Tuning a nanobody against a YtkA-like domain

The surface covered by this nanobody was a patch of beta strands and adjoining loops on a YtkA-like domain-containing protein from Gemmatimonadota, with both hydrophobic and charged side chains. Every structure and outcome here was computed, with nothing measured in a lab.

Target sequence: MNPHGRMATLLLLSTLFAGGCRGEMETGDPGLILDLAISPTPPAVGQARLIISLEDSAGAPVDGAEILVEGNMSHAGMAPVVDTALAEGPGRYGIADFRFTMAGDWVLTLRATLPDGRWVQAGKATNVVGDMGGGR

Starting nanobody (VHH): DVQLQASGGGSVQAGGSLRLSCVASQNLTEDTRIGWYRQVPGSQRERVALISSLKIYYAGSVEGRFTISRDNAKNSIYLQMNNLKPEDSAVYYCRAKKYDTYWGQGTQVTVSS

Backbone model:
């Protein structure tokens, strides 16, 4: 039924989940702009809040996206941390309890997908400090 | 609350350069998204360049020719525009966003062939 074979979008989500740890910076639709804030700064092992915005090229908010966040550490040995953001307002999405499982260097990969099939992806490197080990 | 004052526009021949400046009335911090947008009459405003926490974004039509930068000590945002083309003619607006969005009043760039 799918002559060009890709409208079964569930496999796409599985591919993103597996592929997100490759560090690919393919951006998708250049008219879509993702941004990310992480609280606290720097993040520590444990709970962090992710605040995500999505805008179009005019600077207007873009609603209705499914946004997956995949966190990978720079060294091997752990499965990626994956979570889905919830809508929090016009063009704003959030993850209240994204969990960093170890201290060290992480890459967060965000992928936003709209119902019409447009998508955008971006990544952010961050250092995660030890719980109470770094002080302030 | 934040006022942004843009300057540096003007008329230039194709192939020329201009540097736009935008001064904010309050401190710009690293988590303040800053950018330049442009608008041609009758068209929707479009992103030219943006510095966000994730990366620096450029419109494809200006990549390699324009460079966005910031100087937080001077509360200033810059757009260096090289190798200007007639299709770059527009009103250019600076923008700063943290929680709220603030726009400058715009500065006209006119590139003659």
């Amino acid at each position: 039924m799918n002559p060009h074979g890709r409208m079964a979008t569930l496999l796409l989500l599985s591919t993103l989940f597996a592929g997100g740890c490759r560090g690919e910076m393919e951006t998708g639709d250049p008219g879509l702009i993702l941004d990310l804030a992480i609280s606290p700064t720097p993040p520590a092992v444990g709970q962090a809040r992710l605040i995500i915005s999505l805008e179009d090229s005019a600077g207007a908010p873009v609603d209705g996206a499914e946004i997956l966040v995949e966190g990978n550490m720079s060294h091997a040995g752990m499965a990626p941390v994956v979570d889905t953001a919830l809508a929090e307002g016009p063009g704003r999405y959030g993850i209240a309890d994204f969990r960093f499982t170890m201290a060290g260097d992480w890459v967060l990969t965000l992928r936003a997908t709209l119902p019409d099939g447009r998508w955008v992806q971006a990544g952010k490197a961050t250092n995660v400090v030890g719980d109470m080990g770094g002080g302030r | 609350d934040v006022q942004l004052q843009a300057s540096g526009g003007g008329s230039v021949q194709a192939g020329g350069s201009l540097r736009l400046s935008c001064v904010a009335s309050q401190n710009l911090t690293e988590d303040t998204r800053i950018g330049w947008y442009r608008q041609v009459p009758g068209s929707q405003r479009e992103r030219v360049a943006l510095i966000s926490s994730l990366k620096i974004y450029y419109a494809g039509s200006v990549e390699g020719r324009f460079t966005i930068s910031r100087d937080n000590a001077k509360n200033s945002i810059y757009l260096q525009m090289n190798n200007l083309k007639p299709e770059d003619s527009a009103v250019y607006y600076c923008r700063a966003k943290k929680y709220d969005t603030y726009w400058g009043q715009g500065t006209q760039v006119t590139v003659s062939s």

Numbering runs sequentially along each chain, with no antibody scheme applied. The starting nanobody, which served as the first lead, had no reliable predicted pose.

The first design changed binder Ser53 to Gly in CDR2, and it tied with the current lead on predicted affinity. Removing the hydroxyl and freeing the backbone left the pose just as uncertain.

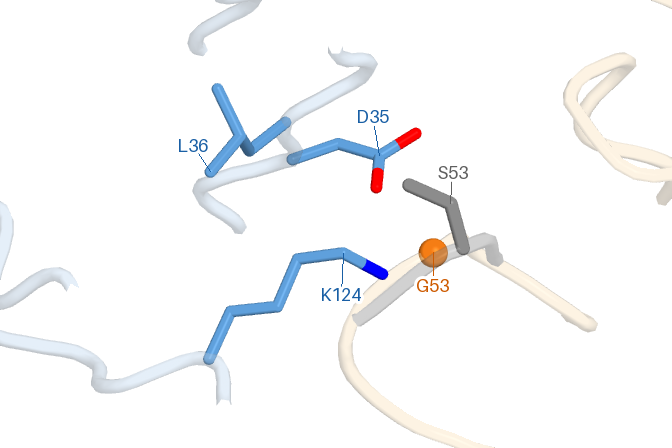
Binder Ser53 to Gly near target Asp35, Leu36 and Lys124, with the old side chain gray, the new one orange and target residues blue. Each close-up shows one of several predicted models, with close polar atoms joined by dashes; the discussion ignores those that don't recur across predictions.

With binder Tyr57 to Trp, also in CDR2, the modelled complex was about as strong as before. The larger ring rested on target Ile33, but that brought no clear benefit, and Tyr stayed.

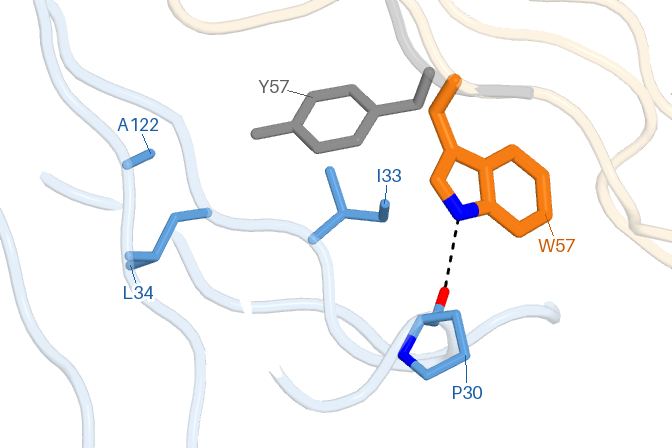
Binder Tyr57 to Trp, with target Pro30, Ile33, Leu34 and Ala122.

Binder Leu54 to Ser, in the same loop, left predicted binding where it was. The small polar side chain found no consistent partner. With the lead still lacking a settled pose, this said little about the value of Leu.

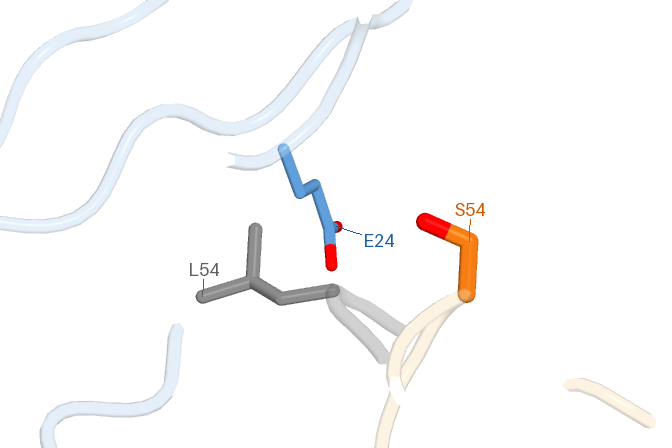
Binder Leu54 to Ser near target Glu24, with the old binder overlaid on the new pose.

Changing binder Tyr99 to Phe in CDR3 made an equivalent binder in the prediction. The ring, now without its hydroxyl, made no lasting contact with the target, and the starting sequence remained the lead.

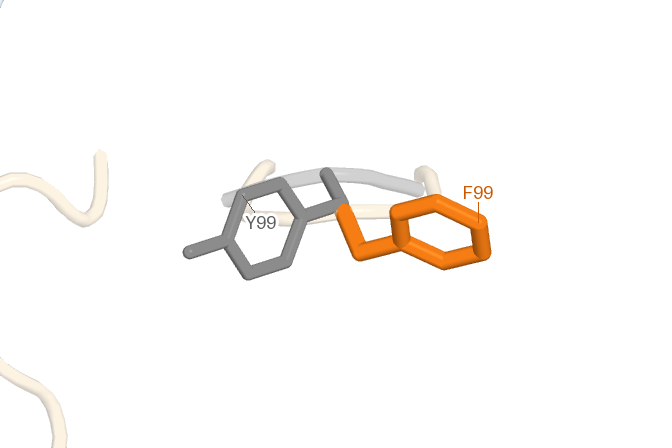
Binder Tyr99 to Phe, with no target residue close enough to draw.

With Ser52 to Gly in CDR2, the binder was predicted to hold the target more tightly. Gly52 itself only grazed target Asp35, but there was now a defined pose. Binder Ser53 hydrogen bonded to Asp35 and to the backbone of target Leu36, while binder Leu54 lay against target Ala122 and Lys124. Glycine may have given the loop the room or flexibility to settle against this strand. This design became the current lead.

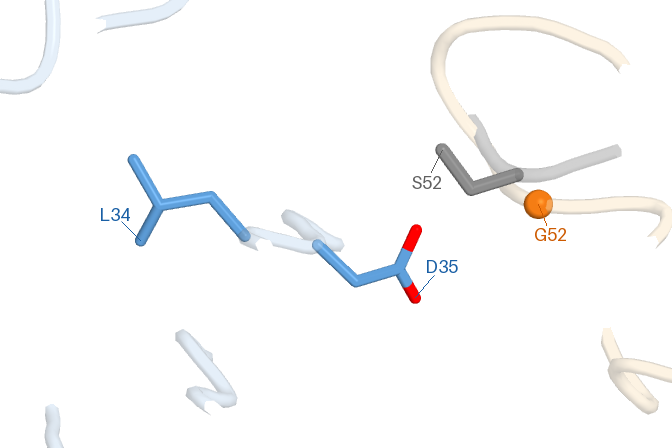
Binder Ser52 to Gly, with target Leu34 and Asp35.

The predicted effect of binder Ser53 to Asn was neutral. Asn kept the hydrogen bonds to target Asp35 and Leu36 and added packing against both. Binder Leu54 also gained a backbone hydrogen bond to Asp35, and binder Tyr99 met target Ile51. The extra contacts yielded no clear advantage, so the lead kept Ser.

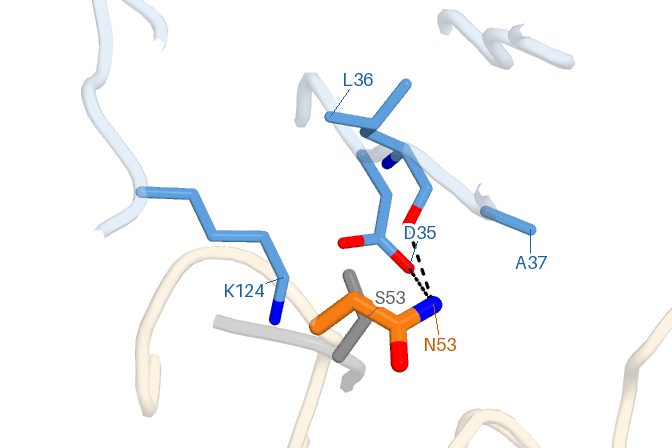
Binder Ser53 to Asn, with target Asp35, Leu36, Ala37 and Lys124.

The variant with binder Ser53 to Lys lost to the current lead on predicted affinity. Where Ser had made hydrogen bonds, Lys left no dependable pose. A positive charge beside target Asp35 might look attractive, but the long side chain probably could not reproduce those close bonds.

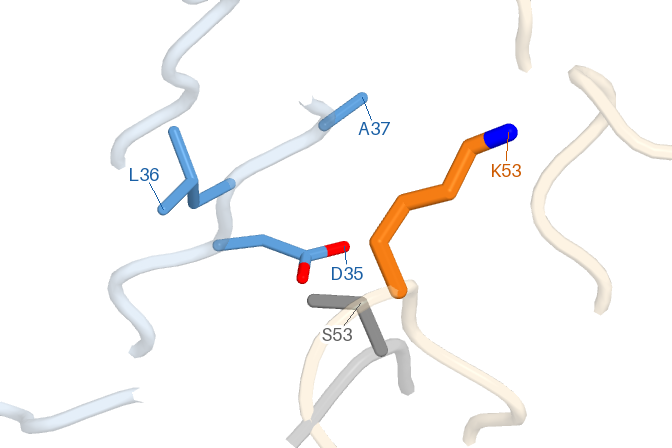
Binder Ser53 to Lys, with target Asp35, Leu36 and Ala37.

Owing to binder Leu54 to Val, the modelled complex weakened. Leu had packed against target Ala122 and Lys124, and with Val the pose became uncertain. Val is one carbon shorter and may have lacked the reach to anchor the loop.

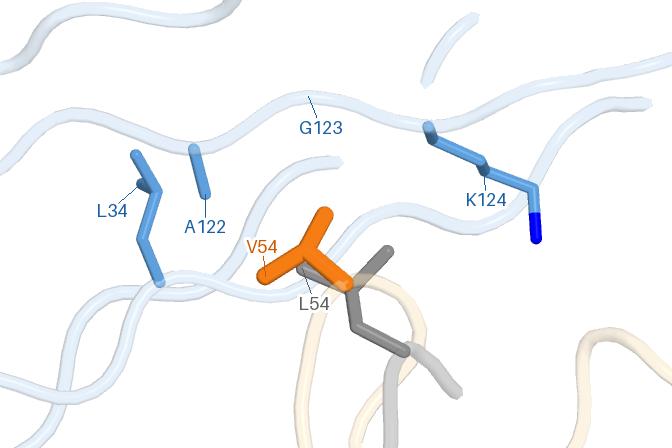
Binder Leu54 to Val, with target Leu34, Ala122, Gly123 and Lys124.

Binder Tyr57 to Leu shifted predicted binding unfavorably. Tyr had rested on target Ile33, which Leu only brushed, and new packing between binder Tyr99 and target Ile51 did not compensate. A broad, flat ring may suit this spot better than a branched chain.

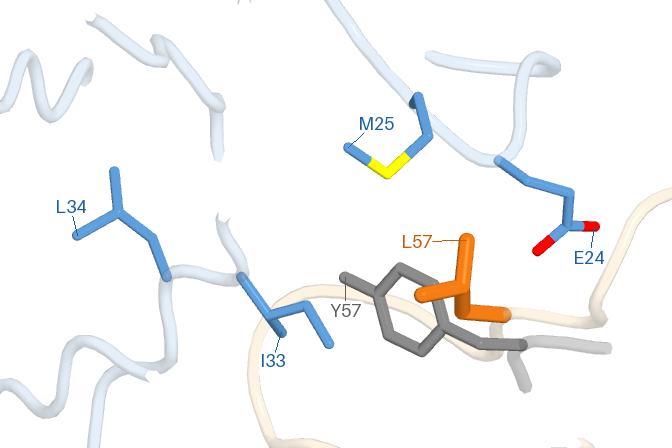
Binder Tyr57 to Leu, with target Glu24, Met25, Ile33 and Leu34.

Relative to the current lead, binder Ser53 to Ile gave a poorer predicted binder. Ile kept the backbone hydrogen bond to target Asp35 and packed against target Leu36 and Ala37, but the other hydrogen bonds to Asp35 and Leu36 disappeared. Hydrophobic contact was apparently a poor trade for them.

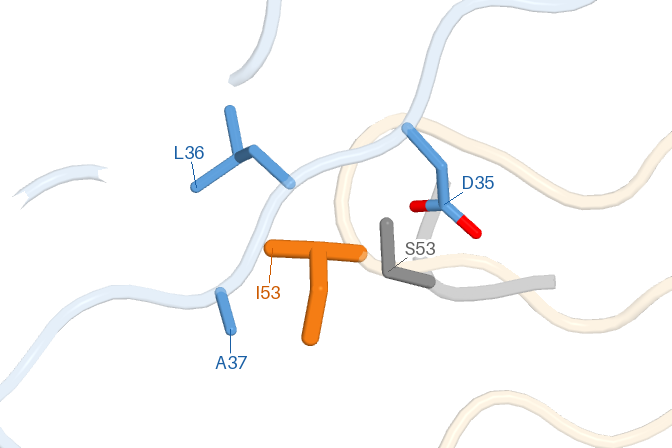
Binder Ser53 to Ile, with target Asp35, Leu36 and Ala37.

With Leu54 to Ile, the binder was expected to bind about as well as the current lead. Ile retained target Lys124 but lost Ala122, while binder Tyr57 picked up target Glu26. Considering the Val result, a hydrophobic side chain of Leu's size seemed to matter more than its exact branching. Leu stayed.

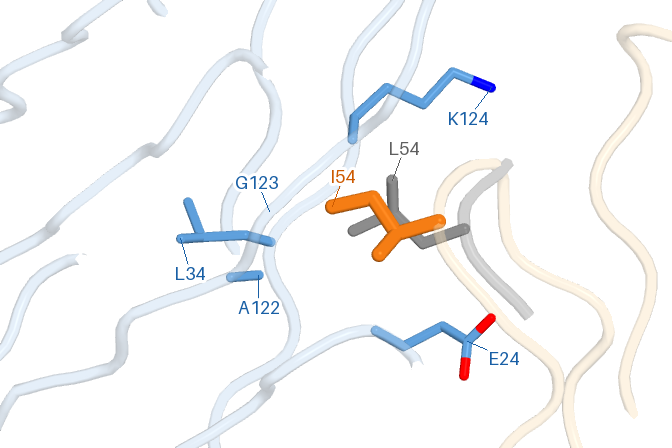
Binder Leu54 to Ile, with target Glu24, Leu34, Ala122, Gly123 and Lys124.

The effect of binder Gly52 to Lys on predicted binding was detrimental. Gly had sat just within reach of target Asp35, and Lys left no trustworthy pose. Since Ser had also done worse than Gly, this position seemed to need either empty space or glycine's backbone freedom.

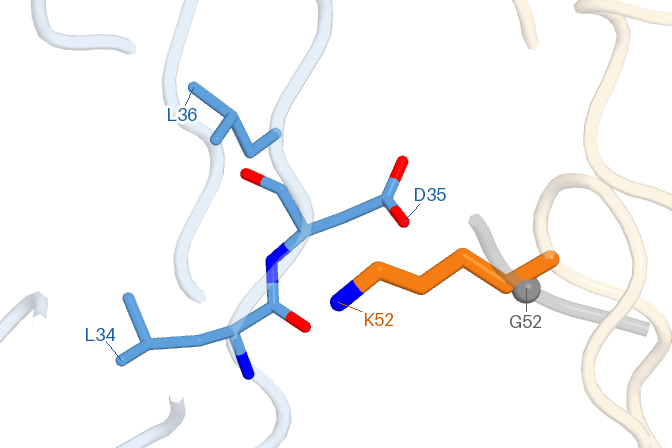
Binder Gly52 to Lys near target Leu34, Asp35 and Leu36, with the variant overlaid on the earlier design's pose.

The variant with binder Tyr57 to Phe matched the current lead on predicted affinity. Phe touched target Ile33 only lightly, while binder Arg47 gained a hydrogen bond to the backbone of target Asp56 and binder Lys55 formed a salt bridge with target Glu26. The hydroxyl looked dispensable, though Tyr was retained. Leu had touched Ile33 just as lightly, so that contact alone did not explain why Phe fared better.

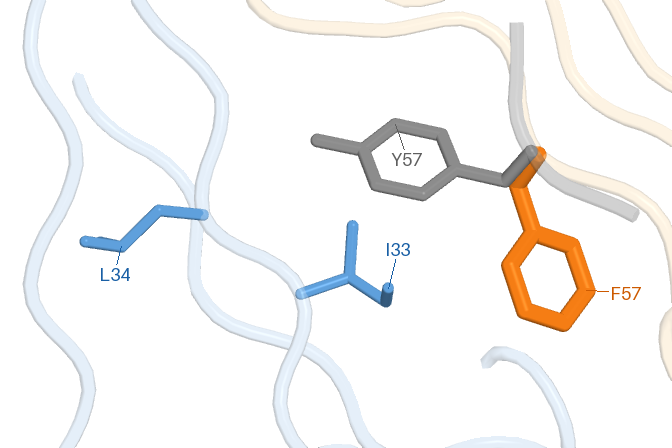
Binder Tyr57 to Phe, with target Ile33 and Leu34.

Owing to binder Arg33 to Asn in CDR1, the modelled complex strengthened greatly. Arg had packed against target Asp35 and formed a salt bridge with it, whereas Asn offered a hydrogen bond. Binder Arg47 also bonded to the backbone of target Asp56, though the same bond had appeared with Phe57 without a clear gain. A compact amide may have fitted better than a long, flexible Arg at an aspartate that CDR2 was also engaging. This design became the current lead.

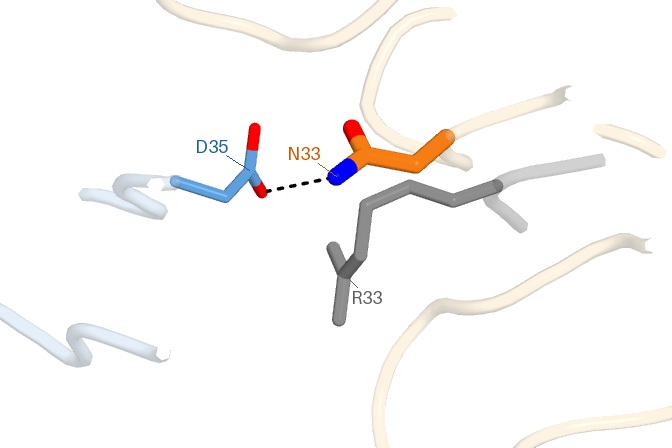
Binder Arg33 to Asn, with target Asp35.

Binder Ser53 to Asn, placed in the lead that now carried Gly52 and Asn33, shifted predicted binding very favorably. As before, Asn preserved Ser's hydrogen bonds and added packing against target Asp35 and Leu36, and binder Leu54 gained a backbone hydrogen bond to Asp35. These contacts did not explain why the mutation had been neutral earlier. The backgrounds differed only at binder position 33, so removing Arg perhaps let the two Asn residues fit around Asp35 together. The mutation was carried forward.

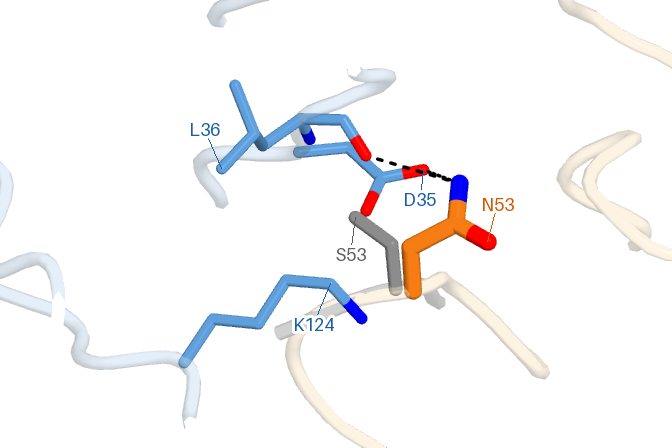
Binder Ser53 to Asn, with target Asp35, Leu36 and Lys124.

Relative to the current lead, binder Tyr99 to Asp made a far poorer predicted binder. Tyr had packed against target Ile51, and Asp instead formed a salt bridge with target Arg92. Binder Arg47 lost its salt bridge to target Glu55, and binder Lys97 lost its hydrogen bond to target Ser53 while gaining packing against Glu55. The new ion pair probably could not repay the lost hydrophobic contact and the disturbed polar network.

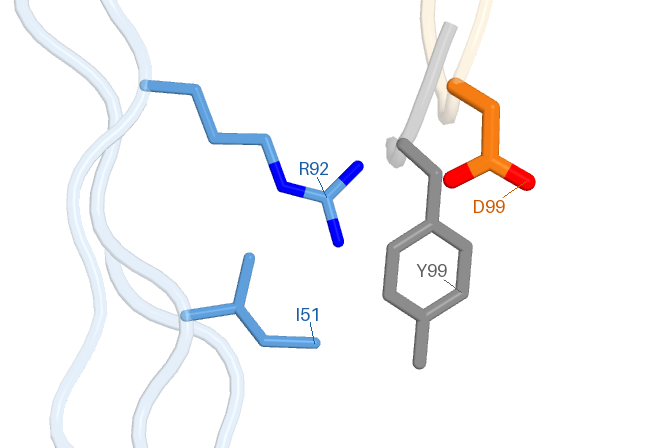
Binder Tyr99 to Asp, with target Ile51 and Arg92.

The best design overall combined Arg33 to Asn, Ser52 to Gly and Ser53 to Asn. It had a confidently modelled interface and was predicted to bind far better than the start.

Final nanobody: DVQLQASGGGSVQAGGSLRLSCVASQNLTEDTNIGWYRQVPGSQRERVALIGNLKIYYAGSVEGRFTISRDNAKNSIYLQMNNLKPEDSAVYYCRAKKYDTYWGQGTQVTVSS

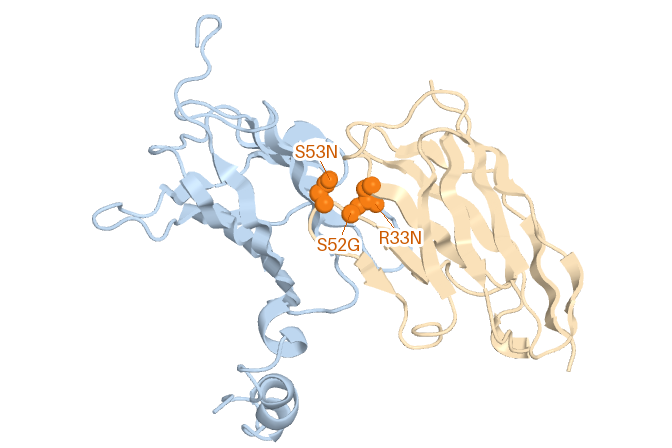
The whole final complex, with the target pale blue, the binder pale orange and the side chains that differ from the start as orange spheres.

The predictions favored compact, neutral hydrogen bonding groups around target Asp35 and Leu36, supplied by binder Asn33 and Asn53 together, with Gly at binder position 52. Beside these, they favored Leu at binder position 54 against target Ala122 and Lys124, an aromatic ring at 57 by target Ile33, and Tyr at 99 on target Ile51. Ile at 54 and Phe at 57 were tolerated in an earlier lead.

Positive charge had its place at target Glu55, which formed salt bridges with binder Arg47, Arg95 and Lys97 and a hydrogen bond with Tyr37. Binder Tyr37, Arg45 and Trp103 also covered the target loop at Ala58 and Gly59. None of these positions was mutated, so their value was inferred from the final model alone.

The predictions argued against long positive side chains near target Asp35 (Arg at binder position 33, Lys at 52 or 53), and against Ile at 53, Val at 54, Leu at 57 and Asp at 99. Throughout, a good fit appeared to count for more than the chance of a salt bridge.